# Fitting a nanobody to a strand and helix of a RelE/ParE family toxin

A site that combines exposed backbone, nonpolar side chains and charges of both signs poses a mixed chemical problem. A binder must replace the hydrogen bonds that water supplies, cover the nonpolar surface and accommodate each charge, all in one pose. Here such a site is formed by a strand, a helix and adjoining loops of a RelE/ParE family toxin from a Sphingomonas type II toxin-antitoxin system.

Target sequence: MTKILIFVTSLRTTAAARADIRNIRSYSKTAFGPQLARDYLDGLAAAFDRIAAKPQVGHPEAALGDLIRSVKYRSHRIYYRVEGDGILVVRVLRHARDRPSTVGSSQ

Starting nanobody (VHH): EVQLVESGGGLVQPGGSLTLSCAASGFTVDTSGMAWYRQAPGKKRELVAFIDRNDNPDYMDSVKGRFTISRDNAKNSVYLQMNSLRAEDTAVYYCAALLIDRGLISWGQGTLVTVSS

In silico complex, binder last:
Amino acid sequence: MTKILIFVTSLRTTAAARADIRNIRSYSKTAFGPQLARDYLDGLAAAFDRIAAKPQVGHPEAALGDLIRSVKYRSHRIYYRVEGDGILVVRVLRHARDRPSTVGSSQ
Amino acid sequence: EVQLVESGGGLVQPGGSLTLSCAASGFTVDTSGMAWYRQAPGKKRELVAFIDRNDNPDYMDSVKGRFTISRDNAKNSVYLQMNSLRAEDTAVYYCAALLIDRGLISWGQGTLVTVSS
């Protein structure tokens, strides 16, 4: 096999990433009400759009794997893997708990 | 069925302008990220312009100030206005729909832009 496709054709999420997103929705609704939670999740979806459009936008996560990258979205960080012609979102984790992983950032 | 049809490509002189159009069917452009990519012979595909579902555009550095992405929800279409064209803009241009809710990225067949004196 075989020809490698030159265009990205999919973006998918793991079960863990879907659980992360559900937890973000639930927490945000409790903490900020349904409108702000909806706005936060809309922005998260737009961040996924950006990853799909330009998979190289993310910071390389060499410690997690050669194909793993991450992108910051507000208080969270989206971890994803580029798999041939597809993208797999692996986790969406609170950035504040991993603050030392952000170069030059204290908050 | 999702379909994207690009049009508006052609031969143009350096410094000229073209408007590329992307007509979409099978989804509405106002609820998804939309992008223009290009591929010159022997080169990797590259993102040219992107507009997210919240109408925030982004551009590759070499086209900022020269190209504008926009959408027309009434016509279910996306456009790329290309000004101040240069020889290095010669490529096949592809429209793409970022249908992340369906887990896929859909591509058009491309339209050729040739910038030559």
């Amino acid at each position: 096999m075989t020809k490698i496709l030159i265009f990205v054709t999919s973006l998918r999420t793991t079960a863990a990433a879907r659980a992360d997103i559900r937890n973000i929705r639930s927490y945000s609704k409790t903490a900020f009400g349904p409108q702000l939670a909806r706005d936060y999740l809309d922005g998260l979806a737009a961040a996924f759009d950006r990853i799909a459009a330009k998979p190289q936008v993310g910071h390389p996560e060499a410690a997690l794997g050669d194909l793993i990258r991450s992108v910051k979205y507000r208080s969270h960080r989206i971890y994803y893997r580029v798999e041939g012609d597809g993208i797999l979102v692996v986790r969406v984790l609170r950035h504040a708990r991993d603050r030392p992983s952000t170069v030059g950032s204290s908050q | 069925e999702v379909q994207l049809v690009e049009s508006g490509g052609g031969l143009v002189q350096p410094g000229g302008s073209l408007t590329l159009s992307c007509a979409a069917s099978g989804f509405t452009v106002d609820t998804s990220g939309m992008a223009w990519y290009r591929q010159a012979p022997g080169k990797k595909r590259e993102l040219v312009a992107f507009i997210d579902r919240n109408d925030n555009p982004d551009y590759m550095d070499s086209v900022k100030g020269r190209f504008t992405i926009s959408r027309d929800n009434a016509k279910n279409s996306v456009y790329l206005q290309m000004n101040s064209l240069r020889a290095e803009d010669t490529a096949v241009y592809y429209c793409a729909a970022l249908l992340i809710d369906r887990g896929l990225i859909s591509w058009g067949q491309g339209t050729l832009v040739t910038v030559s004196s």

All structures and binding outcomes described here are computed, and none is measured. Numbering is sequential along each chain and follows no antibody scheme. Each step mutates the reference, meaning the best design so far, and is compared with it.

## Step 1: D58S

D58S removes a CDR2 carboxylate that forms a salt bridge with target R50. The predicted effect is much weaker binding, and the starting design remains the reference. The variant has no reliable bound pose, plausibly because a short, neutral serine cannot complement the arginine's charge.

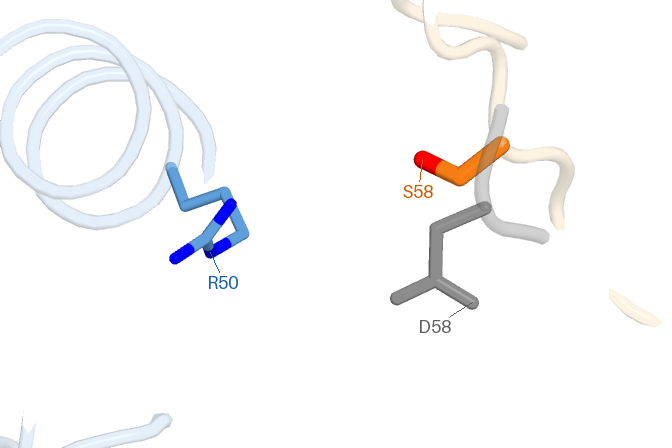
D58S beside target R50, with the old side chain in gray, the new one in orange and the target in blue. In every panel, a dashed line is a polar contact in that particular model; the text follows the consensus of the predictions, so the two can differ.

## Step 2: G33P and I105L

G33P changes a CDR1 glycine that grazes target D49. I105L changes a CDR3 residue that lies against target V8, T9 and A52 and hydrogen-bonds to T9, backbone to backbone. Together they yield a far looser binder in the model and are discarded. No dependable pose emerges. Proline may strain the backbone, or leucine may fit poorly beside the strand.

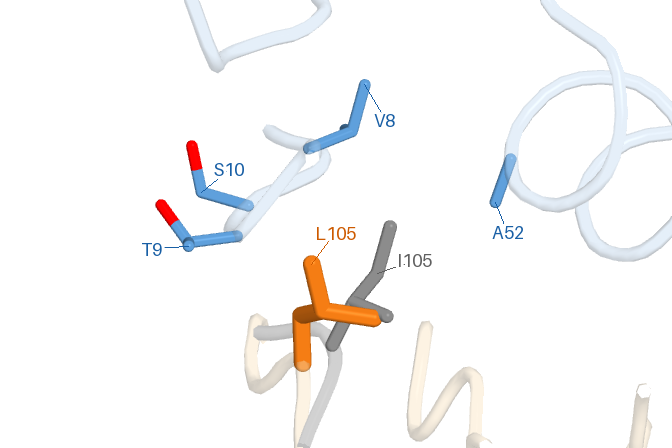
I105L overlaid on the reference pose, with target V8, T9, S10 and A52.

## Step 3: F50E and L104N

F50E replaces a CDR2 ring resting on target D49, R50 and A53, while L104N alters a CDR3 residue in marginal contact with target T9 and S10. Predicted binding trails far behind that of the reference, which stands. The variant cannot be placed with confidence. Trading an aromatic surface for an acid near target D49 is a plausible cause, although L104N may contribute.

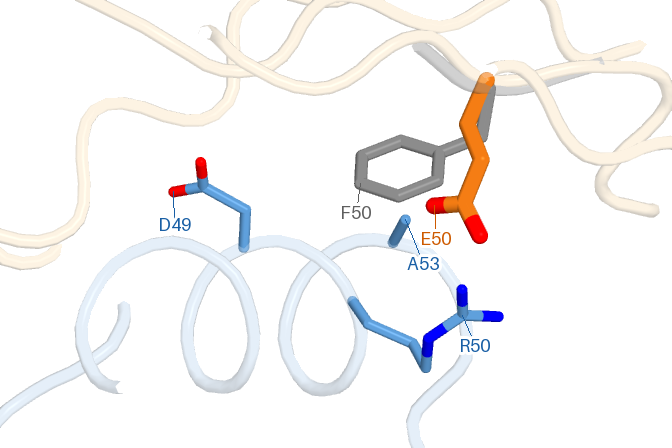
F50E overlaid on the reference pose, with target D49, R50 and A53.

## Step 4: L98I and I105L

L98I and I105L exchange isomers in CDR3, where L98 contacts target D49, A52 and A53, and I105 contacts target V8, T9 and A52. The computed verdict is a severely impaired binder with no settled pose, and neither mutation is kept. Since size and hydrophobicity hardly change, side-chain branching probably matters at one or both positions.

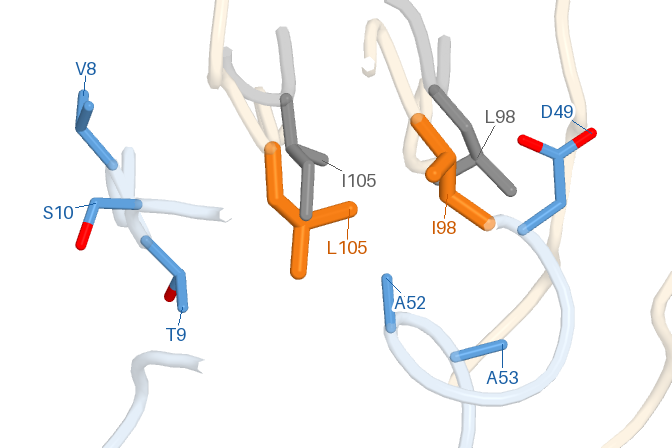
L98I and I105L with target V8, T9, S10, D49, A52 and A53.

## Step 5: L98R

L98R puts arginine in place of the leucine that meets target D49, A52 and A53. It is a large predicted loss for binding and is dropped. Although arginine could in principle pair with D49, no convincing complex forms. The likely difficulty is burying a long, charged side chain against the helix's alanines.

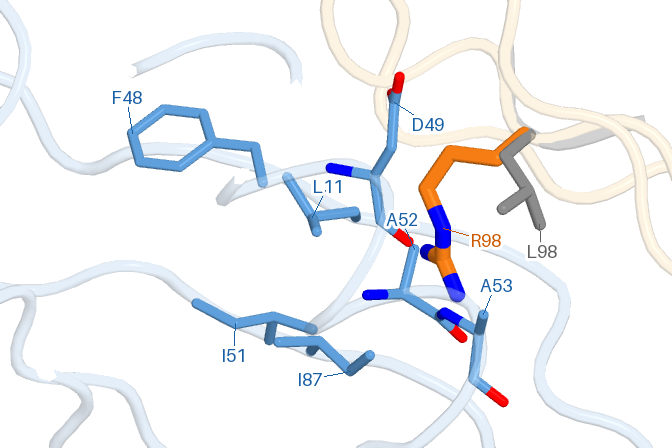
L98R overlaid on the reference pose, with target residues including F48, D49, A52 and A53.

## Step 6: R53Q and L104F

R53Q changes a CDR2 arginine that lies over target A45 and A46 and engages target D49 through a salt bridge and a backbone hydrogen bond. L104F enlarges the residue that skims target T9 and S10. The modelled effect is strongly unfavorable for binding, so the reference is unchanged. The pose is uncertain, and loss of the charge pair is a reasonable but unisolated explanation.

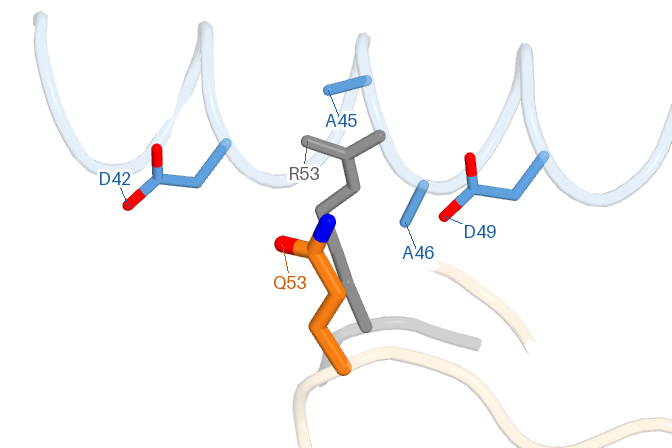
R53Q overlaid on the reference pose, with target D42, A45, A46 and D49.

## Step 7: I100V

I100V trims one carbon from a CDR3 side chain touching target L11, A45 and F48. The predicted effect is much stronger binding, and the variant becomes the reference. V100 keeps target L11 and F48 and exchanges A45 for D49, while binder I105 gains contact with target S10. The smaller side chain may let CDR3 settle more comfortably between helix and strand.

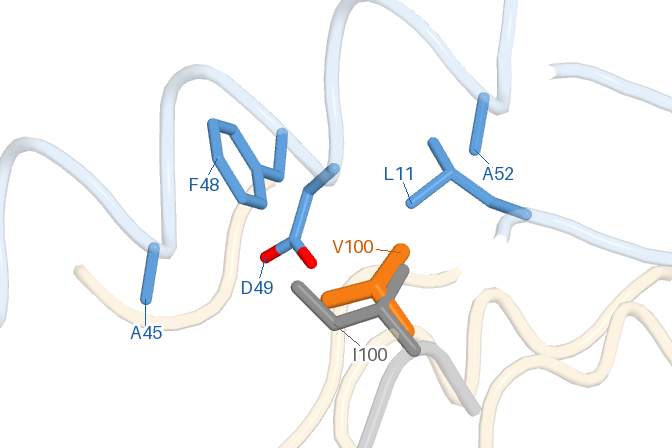
I100V with target L11, A45, F48, D49 and A52.

## Step 8: I105V

I105V similarly shortens the residue that now contacts target V8, T9, S10 and A52. It yields a binder predicted to be about equivalent to the reference and is not adopted. V105 gives up S10 and A52 but retains V8, T9 and the backbone hydrogen bond to T9. This suggests that isoleucine's extra reach is dispensable when its β-branching is preserved.

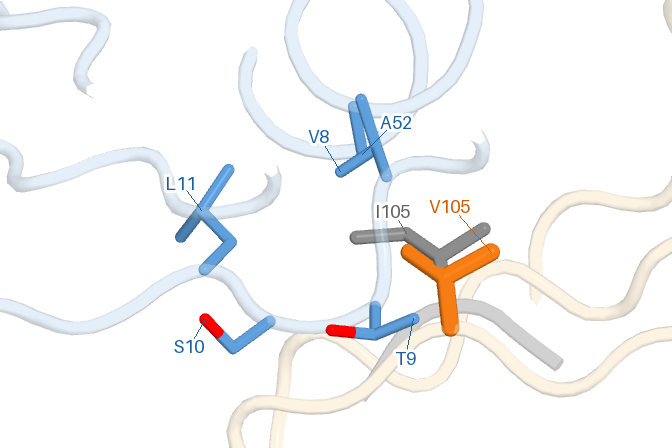
I105V with target V8, T9, S10, L11 and A52.

## Step 9: N54L and I105V

N54L replaces a CDR2 asparagine that only brushes target D42, G43 and A46, and I105V again shortens the residue beside the target strand. Predicted binding surpasses that of the reference, and both mutations are carried forward. L54 rests against target D42 and A46, V105 makes the same contacts as in step 8, and binder V100 loses target D49. Because I105V alone is neutral, the gain probably comes from leucine covering more of the helix.

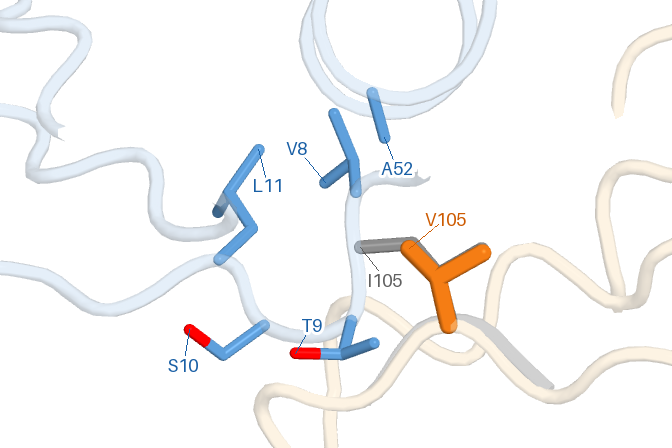
I105V, made alongside N54L, with target V8, T9, S10, L11 and A52.

## Step 10: R53S and G103A

R53S removes the arginine paired with target D49, and G103A adds a methyl group to the CDR3 glycine whose backbone hydrogen-bonds to that of target L11. The model's verdict is a greatly impaired binder, and the pair is rejected. No trustworthy pose is available to distinguish a lost salt bridge from crowding at the strand.

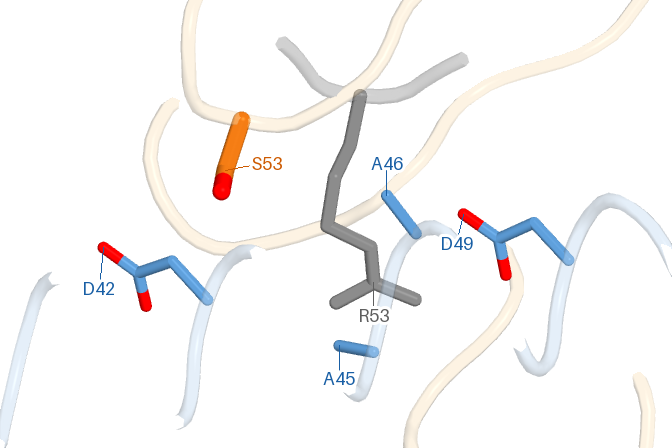
R53S with target D42, A45, A46 and D49.

## Step 11: G33E and L98Q

G33E places an acid at the glycine bordering target D49, while L98Q puts an amide where leucine meets target D49, A52 and A53. The pair is a large computed loss for binding and is not retained. The bound geometry is unresolved. Repulsion from D49 and poorer nonpolar packing are both possible causes.

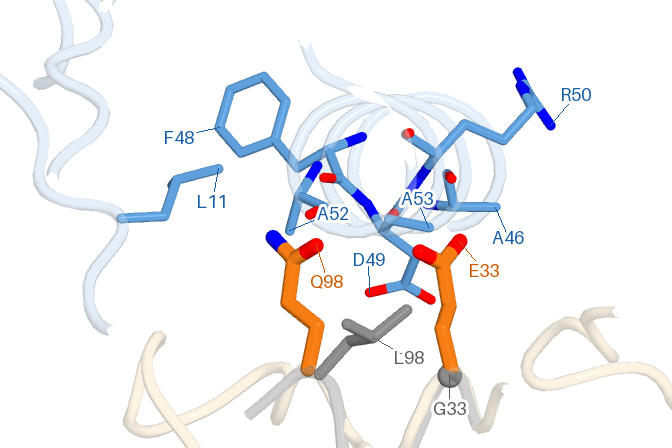
G33E and L98Q overlaid on the reference pose, with target residues including D49, A52 and A53.

## Step 12: G33N and G103Q

G33N and G103Q give amide side chains to the glycine near target D49 and the glycine bonded to target L11. The expected effect is highly unfavorable for binding, and the reference stays. The variant finds no well-defined position on the target. Either site may lack room for a side chain or depend on backbone angles that suit glycine.

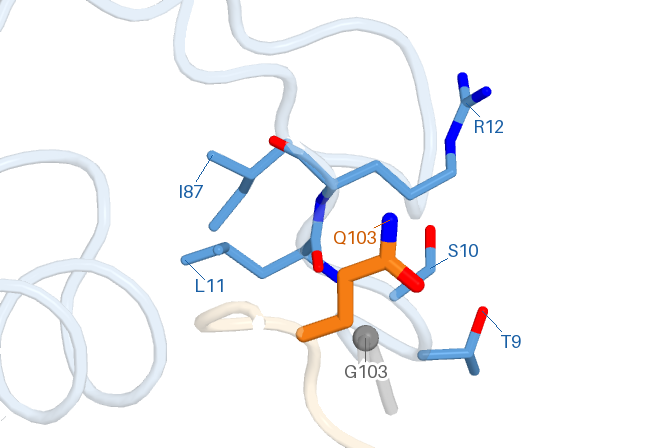
G103Q overlaid on the reference pose, with target T9, S10, L11, R12 and I87.

## Step 13: S32N and D58E

S32N changes a CDR1 serine in faint contact with target D49. D58E lengthens the CDR2 acid, which in the current reference no longer holds a steady contact with the target. The predicted effect is stronger binding, and both mutations enter the reference. E58 forms salt bridges with target R50 and K54, whereas N32 has no persistent target contact. Glutamate's longer reach is the likelier explanation, but neither mutation is tested alone.

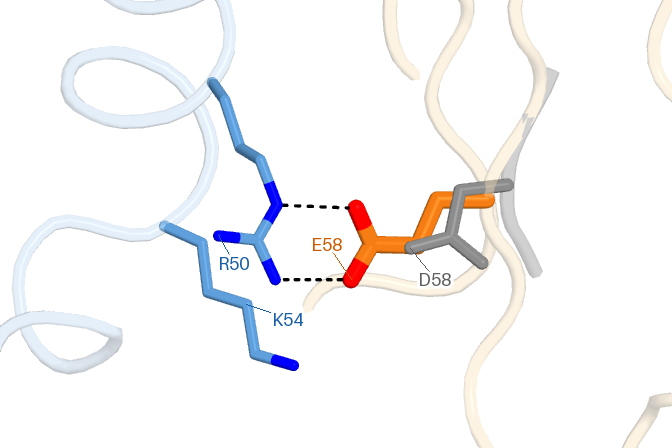
D58E with target R50 and K54.

## Step 14: D52Y and V105L

D52Y introduces a large ring where a CDR2 aspartate touches target A46, and V105L enlarges the valine lying against target V8 and T9. They yield a far looser binder in the prediction, without a credible pose, and are set aside. Tyrosine may crowd the helix. Leucine at binder position 105 is also suspect, as in steps 2 and 4, although each time it accompanies another mutation.

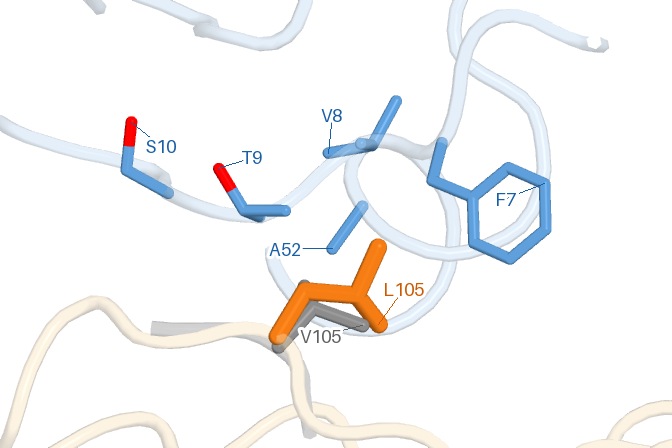
V105L overlaid on the reference pose, with target F7, V8, T9, S10 and A52.

## Step 15: R53S

R53S, now alone, removes the side chain that covers target A45 and A46 and pairs with target D49. Modelled binding falls far short of that of the reference, so arginine stays. S53 hydrogen-bonds to D49 through both backbone and side chain, but the salt bridge and alanine contacts disappear, and binder L98 loses target A52. Hydrogen bonding apparently cannot substitute for arginine's charge and length.

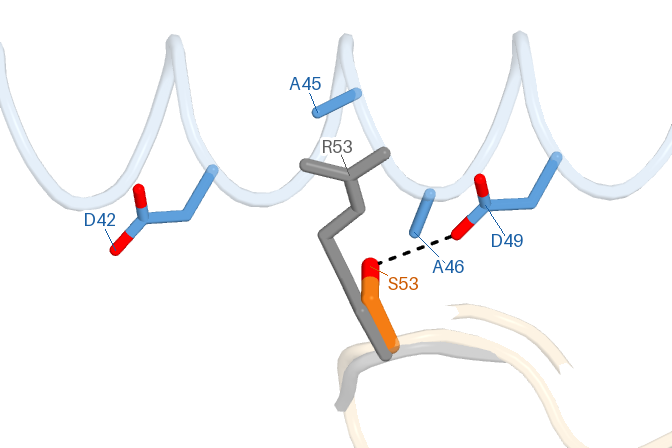
R53S with target D42, A45, A46 and D49.

## Step 16: R53M

R53M substitutes a long, uncharged side chain for the same arginine over target A45, A46 and D49. The computed verdict is a badly impaired binder, and the mutation is discarded. No reliable pose results. Taken with the serine and glutamine variants, this suggests that neither length nor polarity suffices without the positive charge.

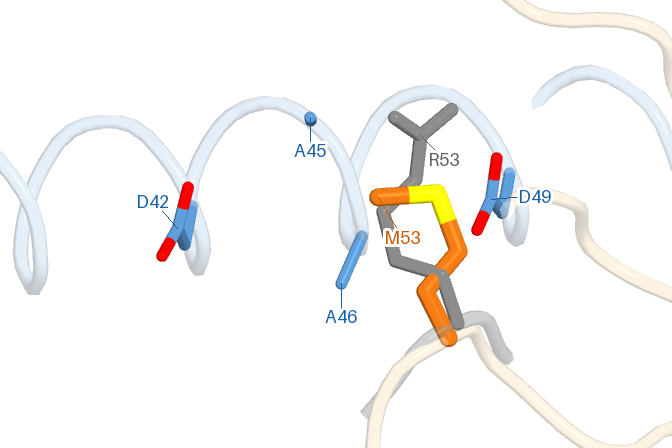
R53M overlaid on the reference pose, with target D42, A45, A46 and D49.

## Step 17: V100R and G103V

V100R brings a charge to the position touching target L11 and F48, and G103V adds a branched side chain at the backbone link to L11. The pair is a large predicted loss for binding and is dropped. The model cannot place this variant securely. Arginine may suit the nonpolar patch poorly, and valine may obstruct the approach to the strand.

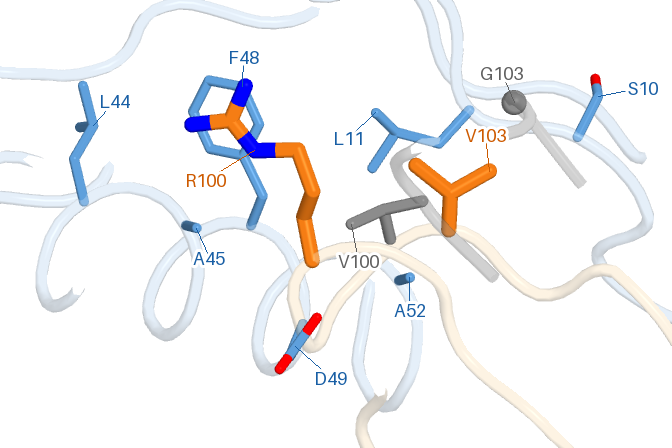
V100R and G103V overlaid on the reference pose, with target residues including S10, L11, A45 and F48.

## Step 18: G33A and V100R

G33A adds a methyl group to the glycine at the edge of target D49, while V100R replaces the valine against target L11 and F48. The computed effect is strongly unfavorable for binding, and neither is kept. A33 now contacts D49, and R100 still reaches L11 and F48. However, binder R53 loses its backbone hydrogen bond to target D49, and binder E58 its salt bridge to target K54. Added bulk at either site may shift CDR2 on the helix.

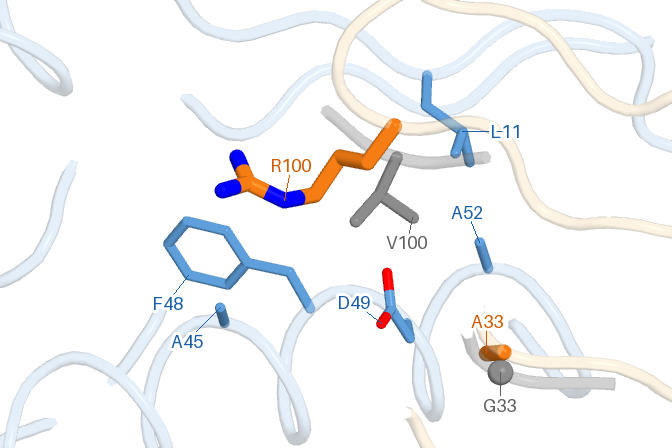
G33A and V100R with target L11, A45, F48, D49 and A52.

## Step 19: D52E and V100I

D52E lengthens the acid touching target A46, and V100I restores isoleucine where valine meets target L11 and F48. The predicted effect is much weaker binding, and the reference stands. E52 keeps target A46, I100 regains target A45, and binder R53 adds packing against target D49, but binder E58 loses its bridge to target K54. These modest contact changes do not readily explain so large a loss. The result agrees with the preference for valine in step 7, though D52E may share responsibility.

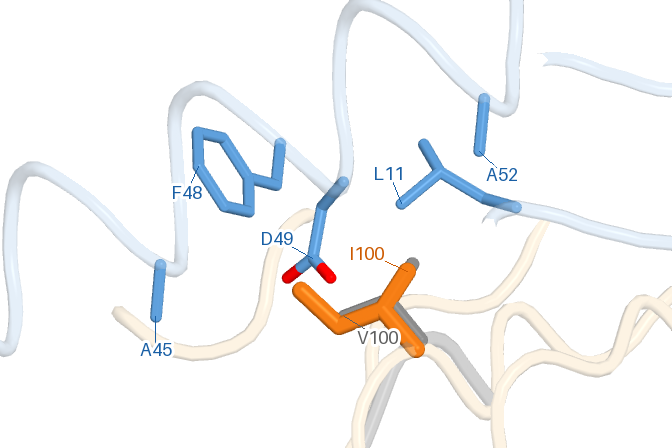
V100I with target L11, A45, F48, D49 and A52.

## The design carrying S32N, N54L, D58E, I100V and I105V

The best design overall is the reference established in step 13, which is predicted to bind far better than the starting nanobody.

Final sequence: EVQLVESGGGLVQPGGSLTLSCAASGFTVDTNGMAWYRQAPGKKRELVAFIDRLDNPEYMDSVKGRFTISRDNAKNSVYLQMNSLRAEDTAVYYCAALLVDRGLVSWGQGTLVTVSS

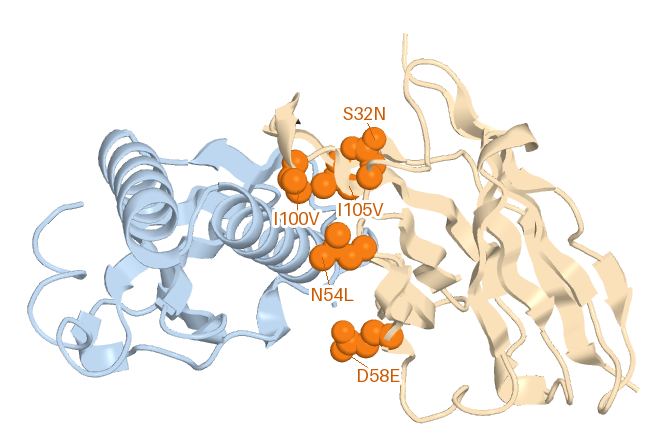
The final complex, with the target in pale blue, the binder in pale orange and the side chains that differ from the start as orange spheres.

## What the target asks of a binder

Along the target helix, the predictions favor complementary charges with enough reach. Binder R53 pairs with target D49, and neither serine nor methionine can stand in for it. An acid is favored at binder position 58, where glutamate reaches both target R50 and K54. Nonpolar packing surrounds these pairs, with binder F50 and L98 over target D49 and A53, and binder L54 against target D42 and A46. Arginine at position 98 is disfavored.

Toward the target strand, the predictions favor compact, β-branched side chains. Valine is preferred to isoleucine at binder position 100, against target L11 and F48, while either serves at position 105. The backbones of binder G103 and V105 hydrogen-bond to target L11 and T9, respectively. The binder's framework completes the interface, although no step tests it: R45 and W107 meet target F7, Y37 meets target A53, and L47 meets target K54.

The remaining cautions rest on paired mutations and are less certain. The predictions disfavor variants that add side chains at binder G33 or G103, enlarge D52, put an acid at position 50, or carry isoleucine or glutamine at 98, arginine at 100 or leucine at 105. Overall, they favor a binder that stays compact near the strand and extends long, oppositely charged side chains toward the charges on and beside the helix.